The target is an HPF/RaiA family ribosome-associated protein from Polaromonas. The binding site spans two helical stretches and an adjoining loop, where hydrophobic side chains lie among arginines and glutamines.

Target sequence: MQVIFESRDTEGRQFQALAEQRVRFVLRRLSWLVPQANIRLSDVNGPRGGIDKRCQVEFTTQGSGRIISTATAANWRAALEGALARAARRIVRSVQRSQVRERMQPRQALFATDL

The starting design is a 73-residue helical minibinder: SFALEERLRELGLSEEQVAKFMENVDEDDIQDIKGDIRNGLRDIAFMTLFSRLDSFGLNLPDSTIDSIIDFLQ

A model of the two together, with the target as the first chain:
Amino acid sequence: MQVIFESRDTEGRQFQALAEQRVRFVLRRLSWLVPQANIRLSDVNGPRGGIDKRCQVEFTTQGSGRIISTATAANWRAALEGALARAARRIVRSVQRSQVRERMQPRQALFATDL
Amino acid sequence: SFALEERLRELGLSEEQVAKFMENVDEDDIQDIKGDIRNGLRDIAFMTLFSRLDSFGLNLPDSTIDSIIDFLQ
Repeated sequence: MQVIFESRDTEGRQFQALAEQRVRFVLRRLSWLVPQANIRLSDVNGPRGGIDKRCQVEFTTQGSGRIISTATAANWRAALEGALARAARRIVRSVQRSQVRERMQPRQALFATDL
Repeated sequence: SFALEERLRELGLSEEQVAKFMENVDEDDIQDIKGDIRNGLRDIAFMTLFSRLDSFGLNLPDSTIDSIIDFLQ
């Protein structure tokens, strides 16, 4: 699995190694399904104290397209973990749905007999 | 469910962790995991359980998660 990390914030860039480690850990059983992950960390500061850290996670999956999840939190790790958790759940549900469809309708077999 | 609760204690979960597990992992979750196992999707079963536990902040070792899956098999 290739992991691409981006952050415009100096403090956010310090989290690159942690973010890559966390993504690889969370998807450790599904790395074969997810060839690429894009992680973006940003500080979405407002005039009211600038307490929000945002993480966007995009997984490129085989057969399910791209799955994008975001989270905001008071700290960088919490934003990362929130986005990872949401994206991982969506991958799991996508595979479960795909498995049910594959067992019920073997459409490729029909096309193979047409010639 | 009493058998599952006892198994969790044997695997080293604290009483607080066992309570948190039993409060948040319902029968639909368990049937989803069993379904994944029956379909030969053990990696998906692992991720299904891990994702549910993570959603309420219960962090268990991989060996503990695998042992729970073995018990549910």

All structures and binding effects described here are predicted by computation, and none has been measured. The binder meets the target mainly through its fourth helix, flanked by contacts from the third and fifth. Each design mutates the incumbent, the best binder so far, and is compared with it.

Carrying phenylalanine 46 to tyrosine, the modelled complex appears far less stable than the incumbent. The binder's Phe46 lies against the target's Arg28 and Arg29, whose long side chains offer a surface for an aromatic ring. With tyrosine, no reliable binding arrangement emerges. The added hydroxyl may lack room or a hydrogen-bonding partner.

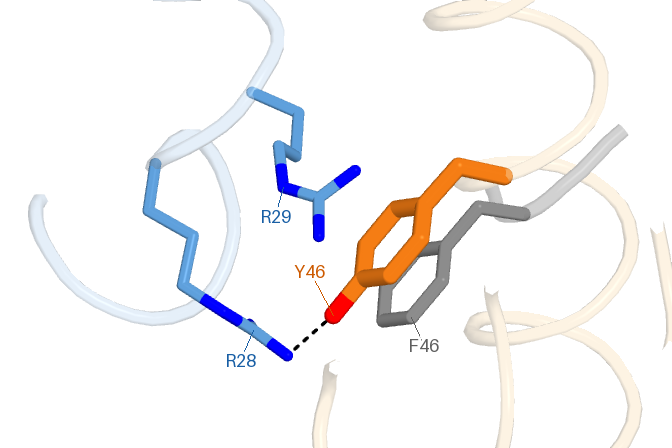
Phenylalanine 46 to tyrosine, with the old side chain in gray, the new one in orange and target Arg28 and Arg29 in blue. Dashes in these pictures mark polar contacts in a single prediction; only those that persist from model to model count as bonds in the text.

If phenylalanine 2 to serine is introduced, binding is predicted to improve. Neither residue, in the binder's first helix, makes a persistent contact with the target. Elsewhere, binder Phe50 gains packing against target Arg28, but the contacts do not explain how the mutation brings this about. This design becomes the incumbent.

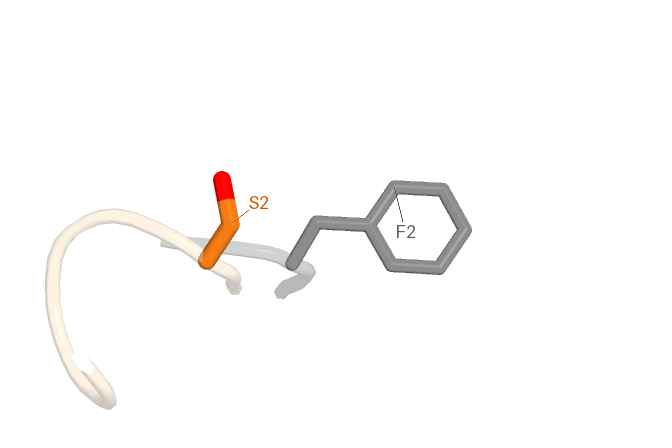
Phenylalanine 2 to serine, with no target residue near enough to draw.

For the isoleucine 44 to arginine variant, predicted affinity falls sharply. Ile44, in the binder's fourth helix, rests on target Leu30 and Val95, and the variant has no dependable placement. A long, charged side chain probably suits this hydrophobic patch poorly, especially on a site already rich in arginine.

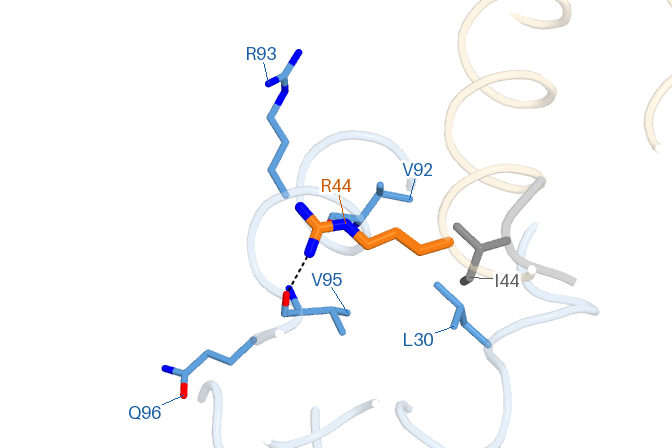
Isoleucine 44 to arginine, with target Leu30, Val92, Arg93, Val95 and Gln96.

Computed affinity after aspartate 36 to glutamate stands below the incumbent's. Both acids hydrogen-bond from the binder's third helix to target Gln96. However, binder Phe50 loses target Val26 and Arg28, while binder Ile44 picks up target Trp32. The extra methylene may preserve the local bond at the cost of unsettling packing farther away.

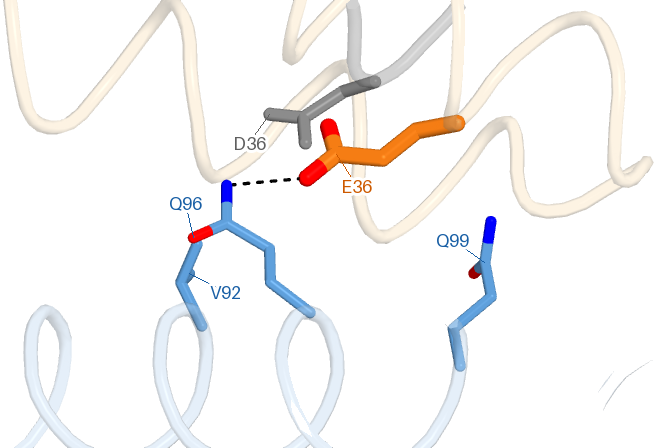
Aspartate 36 to glutamate, with target Val92, Gln96 and Gln99.

With asparagine 39 to tyrosine and isoleucine 44 to leucine, the predicted complex appears much less stable. In the incumbent, Asn39 of the third helix touches target Gln99 and hydrogen-bonds to Arg103, while binder Ile44 covers target Leu30 and Val95. The variant's position is uncertain. Either the bulky ring or leucine's different branching could be responsible.

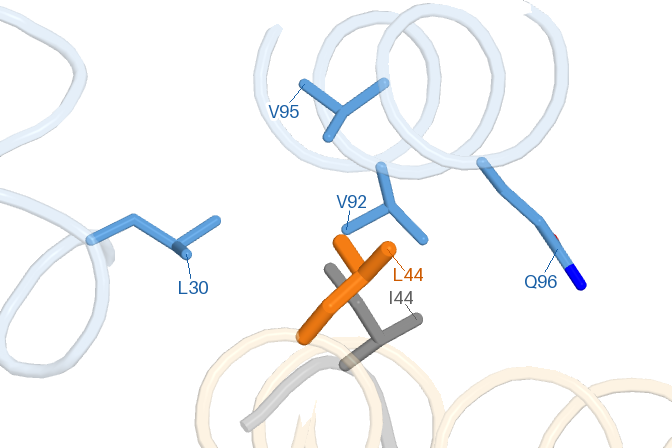
Isoleucine 44 to leucine, with target Leu30, Val92, Val95 and Gln96.

Introducing aspartate 66 to valine is expected to weaken binding greatly. Asp66, in the binder's fifth helix, forms a salt bridge with target Arg29. Valine can supply neither the charge nor the hydrogen bonds, which may be why the binder no longer settles convincingly on the target.

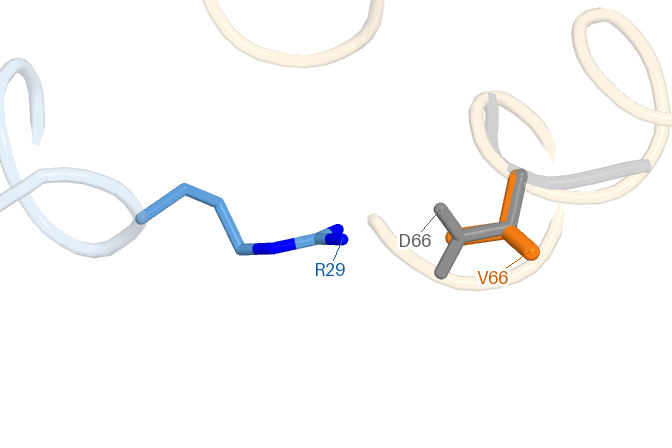
Aspartate 66 to valine, laid onto the earlier design's pose, with target Arg29.

For the variant combining phenylalanine 46 to glutamine and aspartate 62 to glutamate, modelled affinity drops steeply. Binder Phe46 covers target Arg28 and Arg29, and binder Asp62, in the fifth helix, packs and forms a salt bridge with that same Arg28. No trustworthy arrangement remains. Glutamine removes the ring and glutamate lengthens the acid's reach, but their effects cannot be separated.

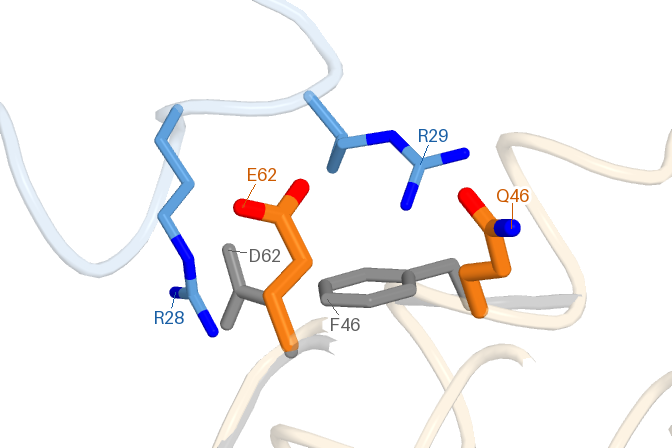
Phenylalanine 46 to glutamine and aspartate 62 to glutamate, laid onto the earlier design's pose, with target Arg28 and Arg29.

After phenylalanine 50 to tyrosine and aspartate 54 to histidine, predicted affinity stands far below the incumbent's. Both positions are in the fourth helix. Phe50 packs against the target's Phe25, Val26 and Arg28, while Asp54 pairs with its Arg22 and lies near its like-charged Glu81. The variant docks differently: Tyr50 meets target Arg77, Ala78 and Glu81, and His54 touches target Ala78 and hydrogen-bonds to Asn75. These new contacts apparently cannot replace the original fit.

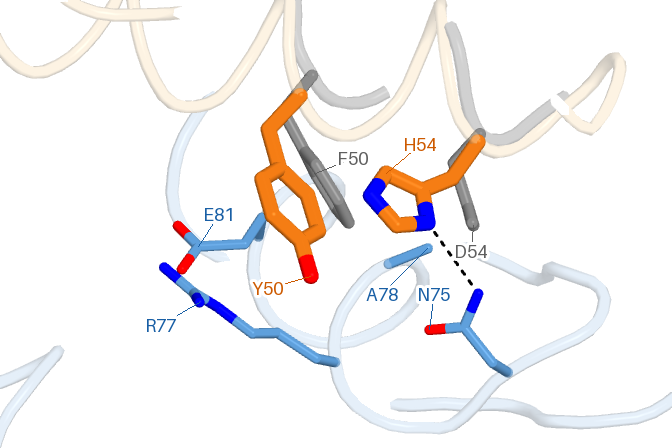
Phenylalanine 50 to tyrosine and aspartate 54 to histidine, with the old binder laid onto the new pose and target Asn75, Arg77, Ala78 and Glu81.

Carrying aspartate 66 to asparagine, the computed complex appears far less stable. Asparagine keeps roughly the same shape and can still hydrogen-bond, but cannot form the salt bridge with target Arg29, and no clear binding mode results. Taken with the valine result, this suggests that the negative charge itself matters.

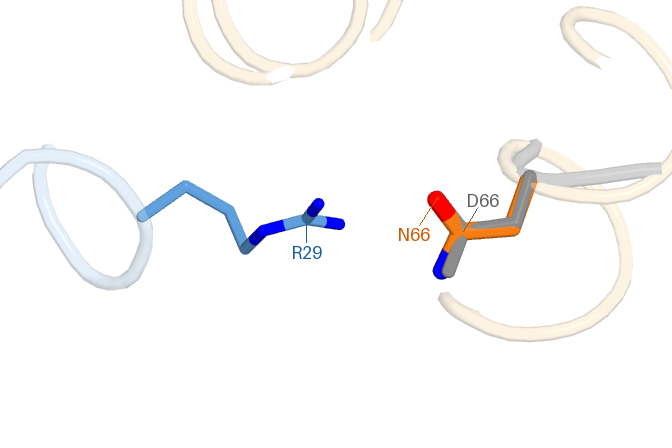
Aspartate 66 to asparagine, laid onto the earlier design's pose, with target Arg29.

If arginine 42 to lysine and methionine 47 to tyrosine are introduced, binding is predicted to weaken substantially. Neither residue at binder position 42 holds a lasting contact. Met47, also in the fourth helix, rests on target Val26 and Leu30, whereas Tyr47 hydrogen-bonds to the target's Val26 backbone and packs against its Arg29, Leu30 and Val92. The binder shifts, and its Phe50 loses target Phe25, Val26 and Arg28. Accommodating the hydroxyl may cost that packing, though the lysine could contribute.

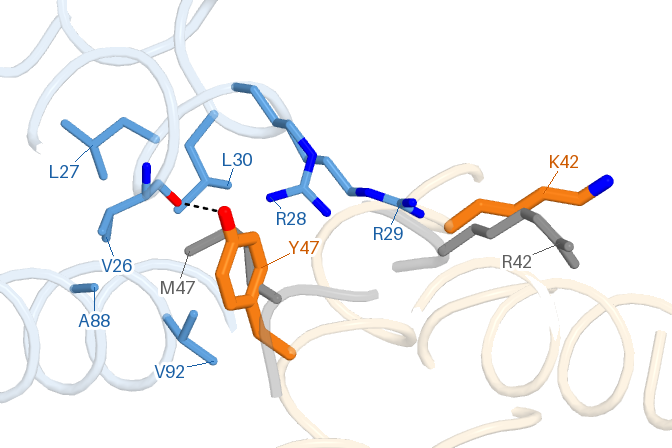
Methionine 47 to tyrosine and arginine 42 to lysine, with target Val26, Leu27, Arg28, Arg29, Leu30, Ala88 and Val92.

For the phenylalanine 50 to tyrosine variant, now tested alone, expected affinity falls sharply. The ring's seat on target Phe25, Val26 and Arg28 gives way to an unresolved arrangement. The hydroxyl is therefore enough to cause a large predicted loss without histidine 54, perhaps because it brings a polar tip into a largely nonpolar contact.

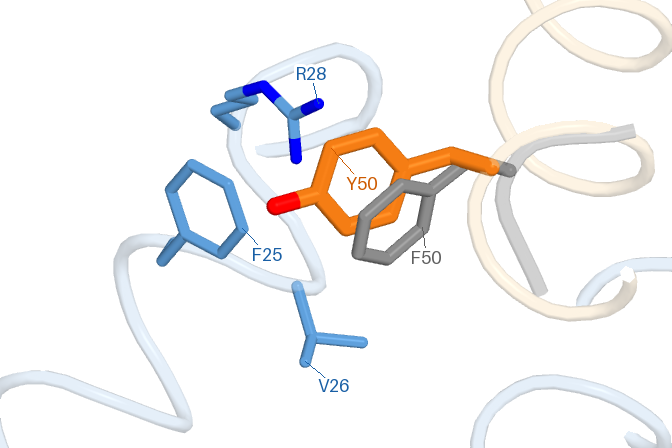
Phenylalanine 50 to tyrosine, laid onto the earlier design's pose, with target Phe25, Val26 and Arg28.

Modelled affinity after aspartate 43 to serine stands far below the incumbent's. From the fourth helix, Asp43 packs and forms a salt bridge with target Arg29, and hydrogen-bonds to target Trp32. The variant cannot be placed with confidence. Serine, shorter and uncharged, probably cannot serve both partners.

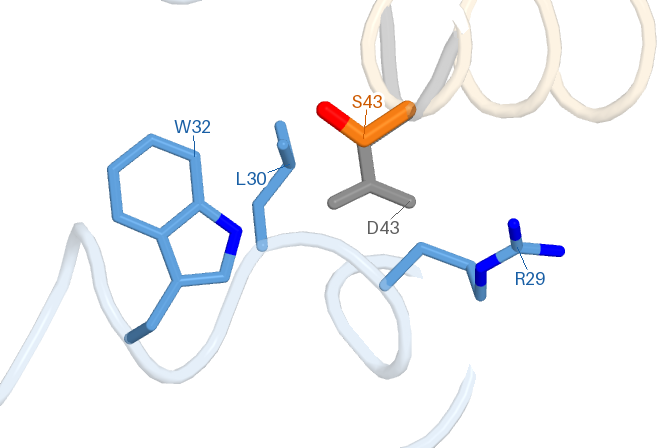
Aspartate 43 to serine, laid onto the earlier design's pose, with target Arg29, Leu30 and Trp32.

With asparagine 39 to glutamine and aspartate 54 to glutamate, the predicted complex appears about as stable as the incumbent, which stays in place. Binder Gln39 only grazes target Gln99 and loses the hydrogen bond to Arg103. Binder Glu54 keeps the salt bridge with target Arg22 and remains near Glu81. Unless the mutations offset each other, both positions seem to tolerate extra length.

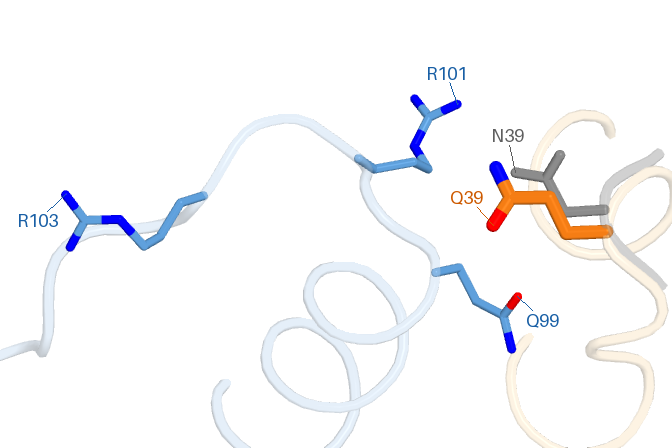
Asparagine 39 to glutamine, with target Gln99, Arg101 and Arg103.

Introducing methionine 47 to phenylalanine and serine 51 to aspartate is predicted to improve binding greatly. Where binder Met47 touches target Val26 and Leu30, Phe47 spans target Leu30, Ala88, Arg89 and Val92. One helical turn along, Ser51 has no regular partner, but Asp51 packs against target Arg89 and forms a salt bridge with it. Binder Phe50 loses target Val26. Broader hydrophobic packing and the new charge pair plausibly outweigh that loss, although neither mutation is tested alone. Both enter the incumbent.

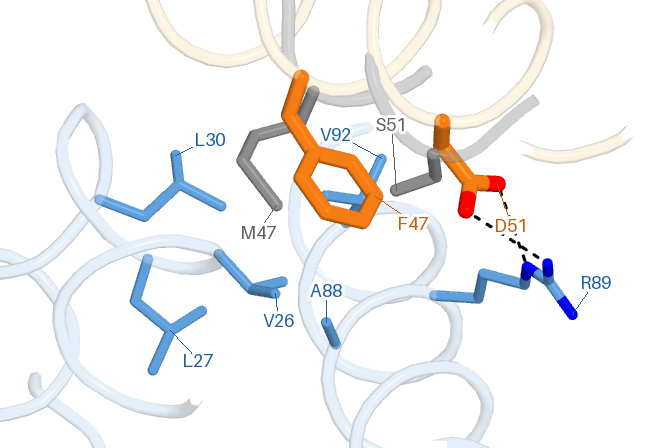
Methionine 47 to phenylalanine and serine 51 to aspartate, with target Val26, Leu27, Leu30, Ala88, Arg89 and Val92.

For the phenylalanine 50 to tryptophan variant, computed affinity rises. The incumbent's Phe50 touches target Phe25 and Arg28, while Trp50 covers target Phe25 and Val26. The broader ring seems to suit this hydrophobic surface, adding area without tyrosine's projecting hydroxyl. Tryptophan is carried forward.

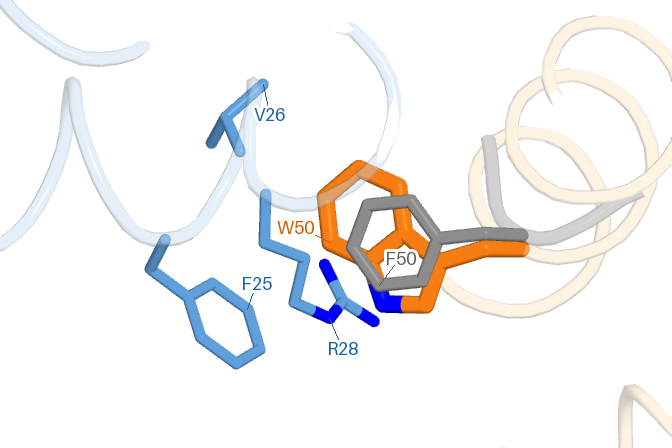
Phenylalanine 50 to tryptophan, with target Phe25, Val26 and Arg28.

After aspartate 43 to alanine and phenylalanine 47 to tyrosine, predicted affinity stands far below the incumbent's. Alanine removes the group that lies against target Arg29 and hydrogen-bonds to Trp32. Tyrosine adds a hydroxyl to the ring seated on target Leu30, Ala88, Arg89 and Val92. No credible docking results, and either mutation could be responsible, since each resembles a change in an earlier unfavorable design.

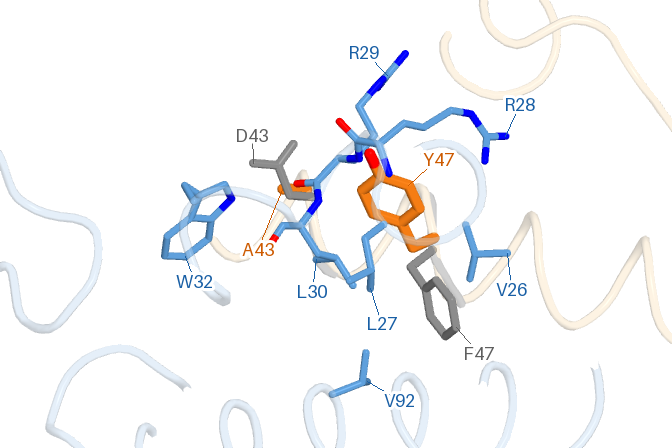
Aspartate 43 to alanine and phenylalanine 47 to tyrosine, laid onto the earlier design's pose, with target Val26, Leu27, Arg28, Arg29, Leu30, Trp32 and Val92.

The best design overall carries phenylalanine 2 to serine, methionine 47 to phenylalanine, phenylalanine 50 to tryptophan and serine 51 to aspartate. Its interface is modelled with confidence, and it is predicted to bind far better than the starting design.

Final sequence: SSALEERLRELGLSEEQVAKFMENVDEDDIQDIKGDIRNGLRDIAFFTLWDRLDSFGLNLPDSTIDSIIDFLQ

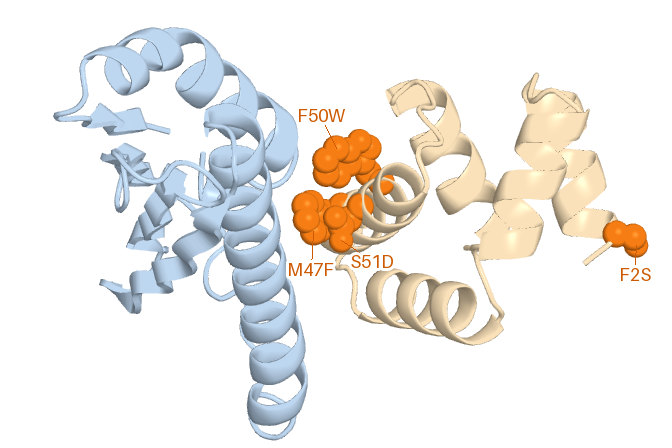
The whole final complex, with the target in pale blue, the binder in pale orange and side chains that differ from the start as orange spheres.

Against this target, the predictions favor a hydrophobic face on the binder's fourth helix: Ile44 on target Val92, Val95 and Gln96, Phe46 on target Arg28 and Arg29, Phe47 between target Leu30 and the helix bearing Val92, and Trp50 on target Phe25 and Val26. Binder Leu41 extends this face toward target Val95 and Gln99.

Around it, they favor aspartates. Binder Asp43 and Asp66 engage target Arg29, with Asp43 also bonding to target Trp32. Binder Asp62 pairs with target Arg28, Asp51 with target Arg89, and Asp36 with target Gln96. The evidence for Phe47, Asp51 and Asp62 comes only from paired mutations.

The predictions argue against removing the charge at binder position 43 or 66, lengthening the acid at 36, or putting arginine at 44. They also disfavor tyrosine at 46 and 50, and probably at 47, where aromatic rings without a hydroxyl fare best.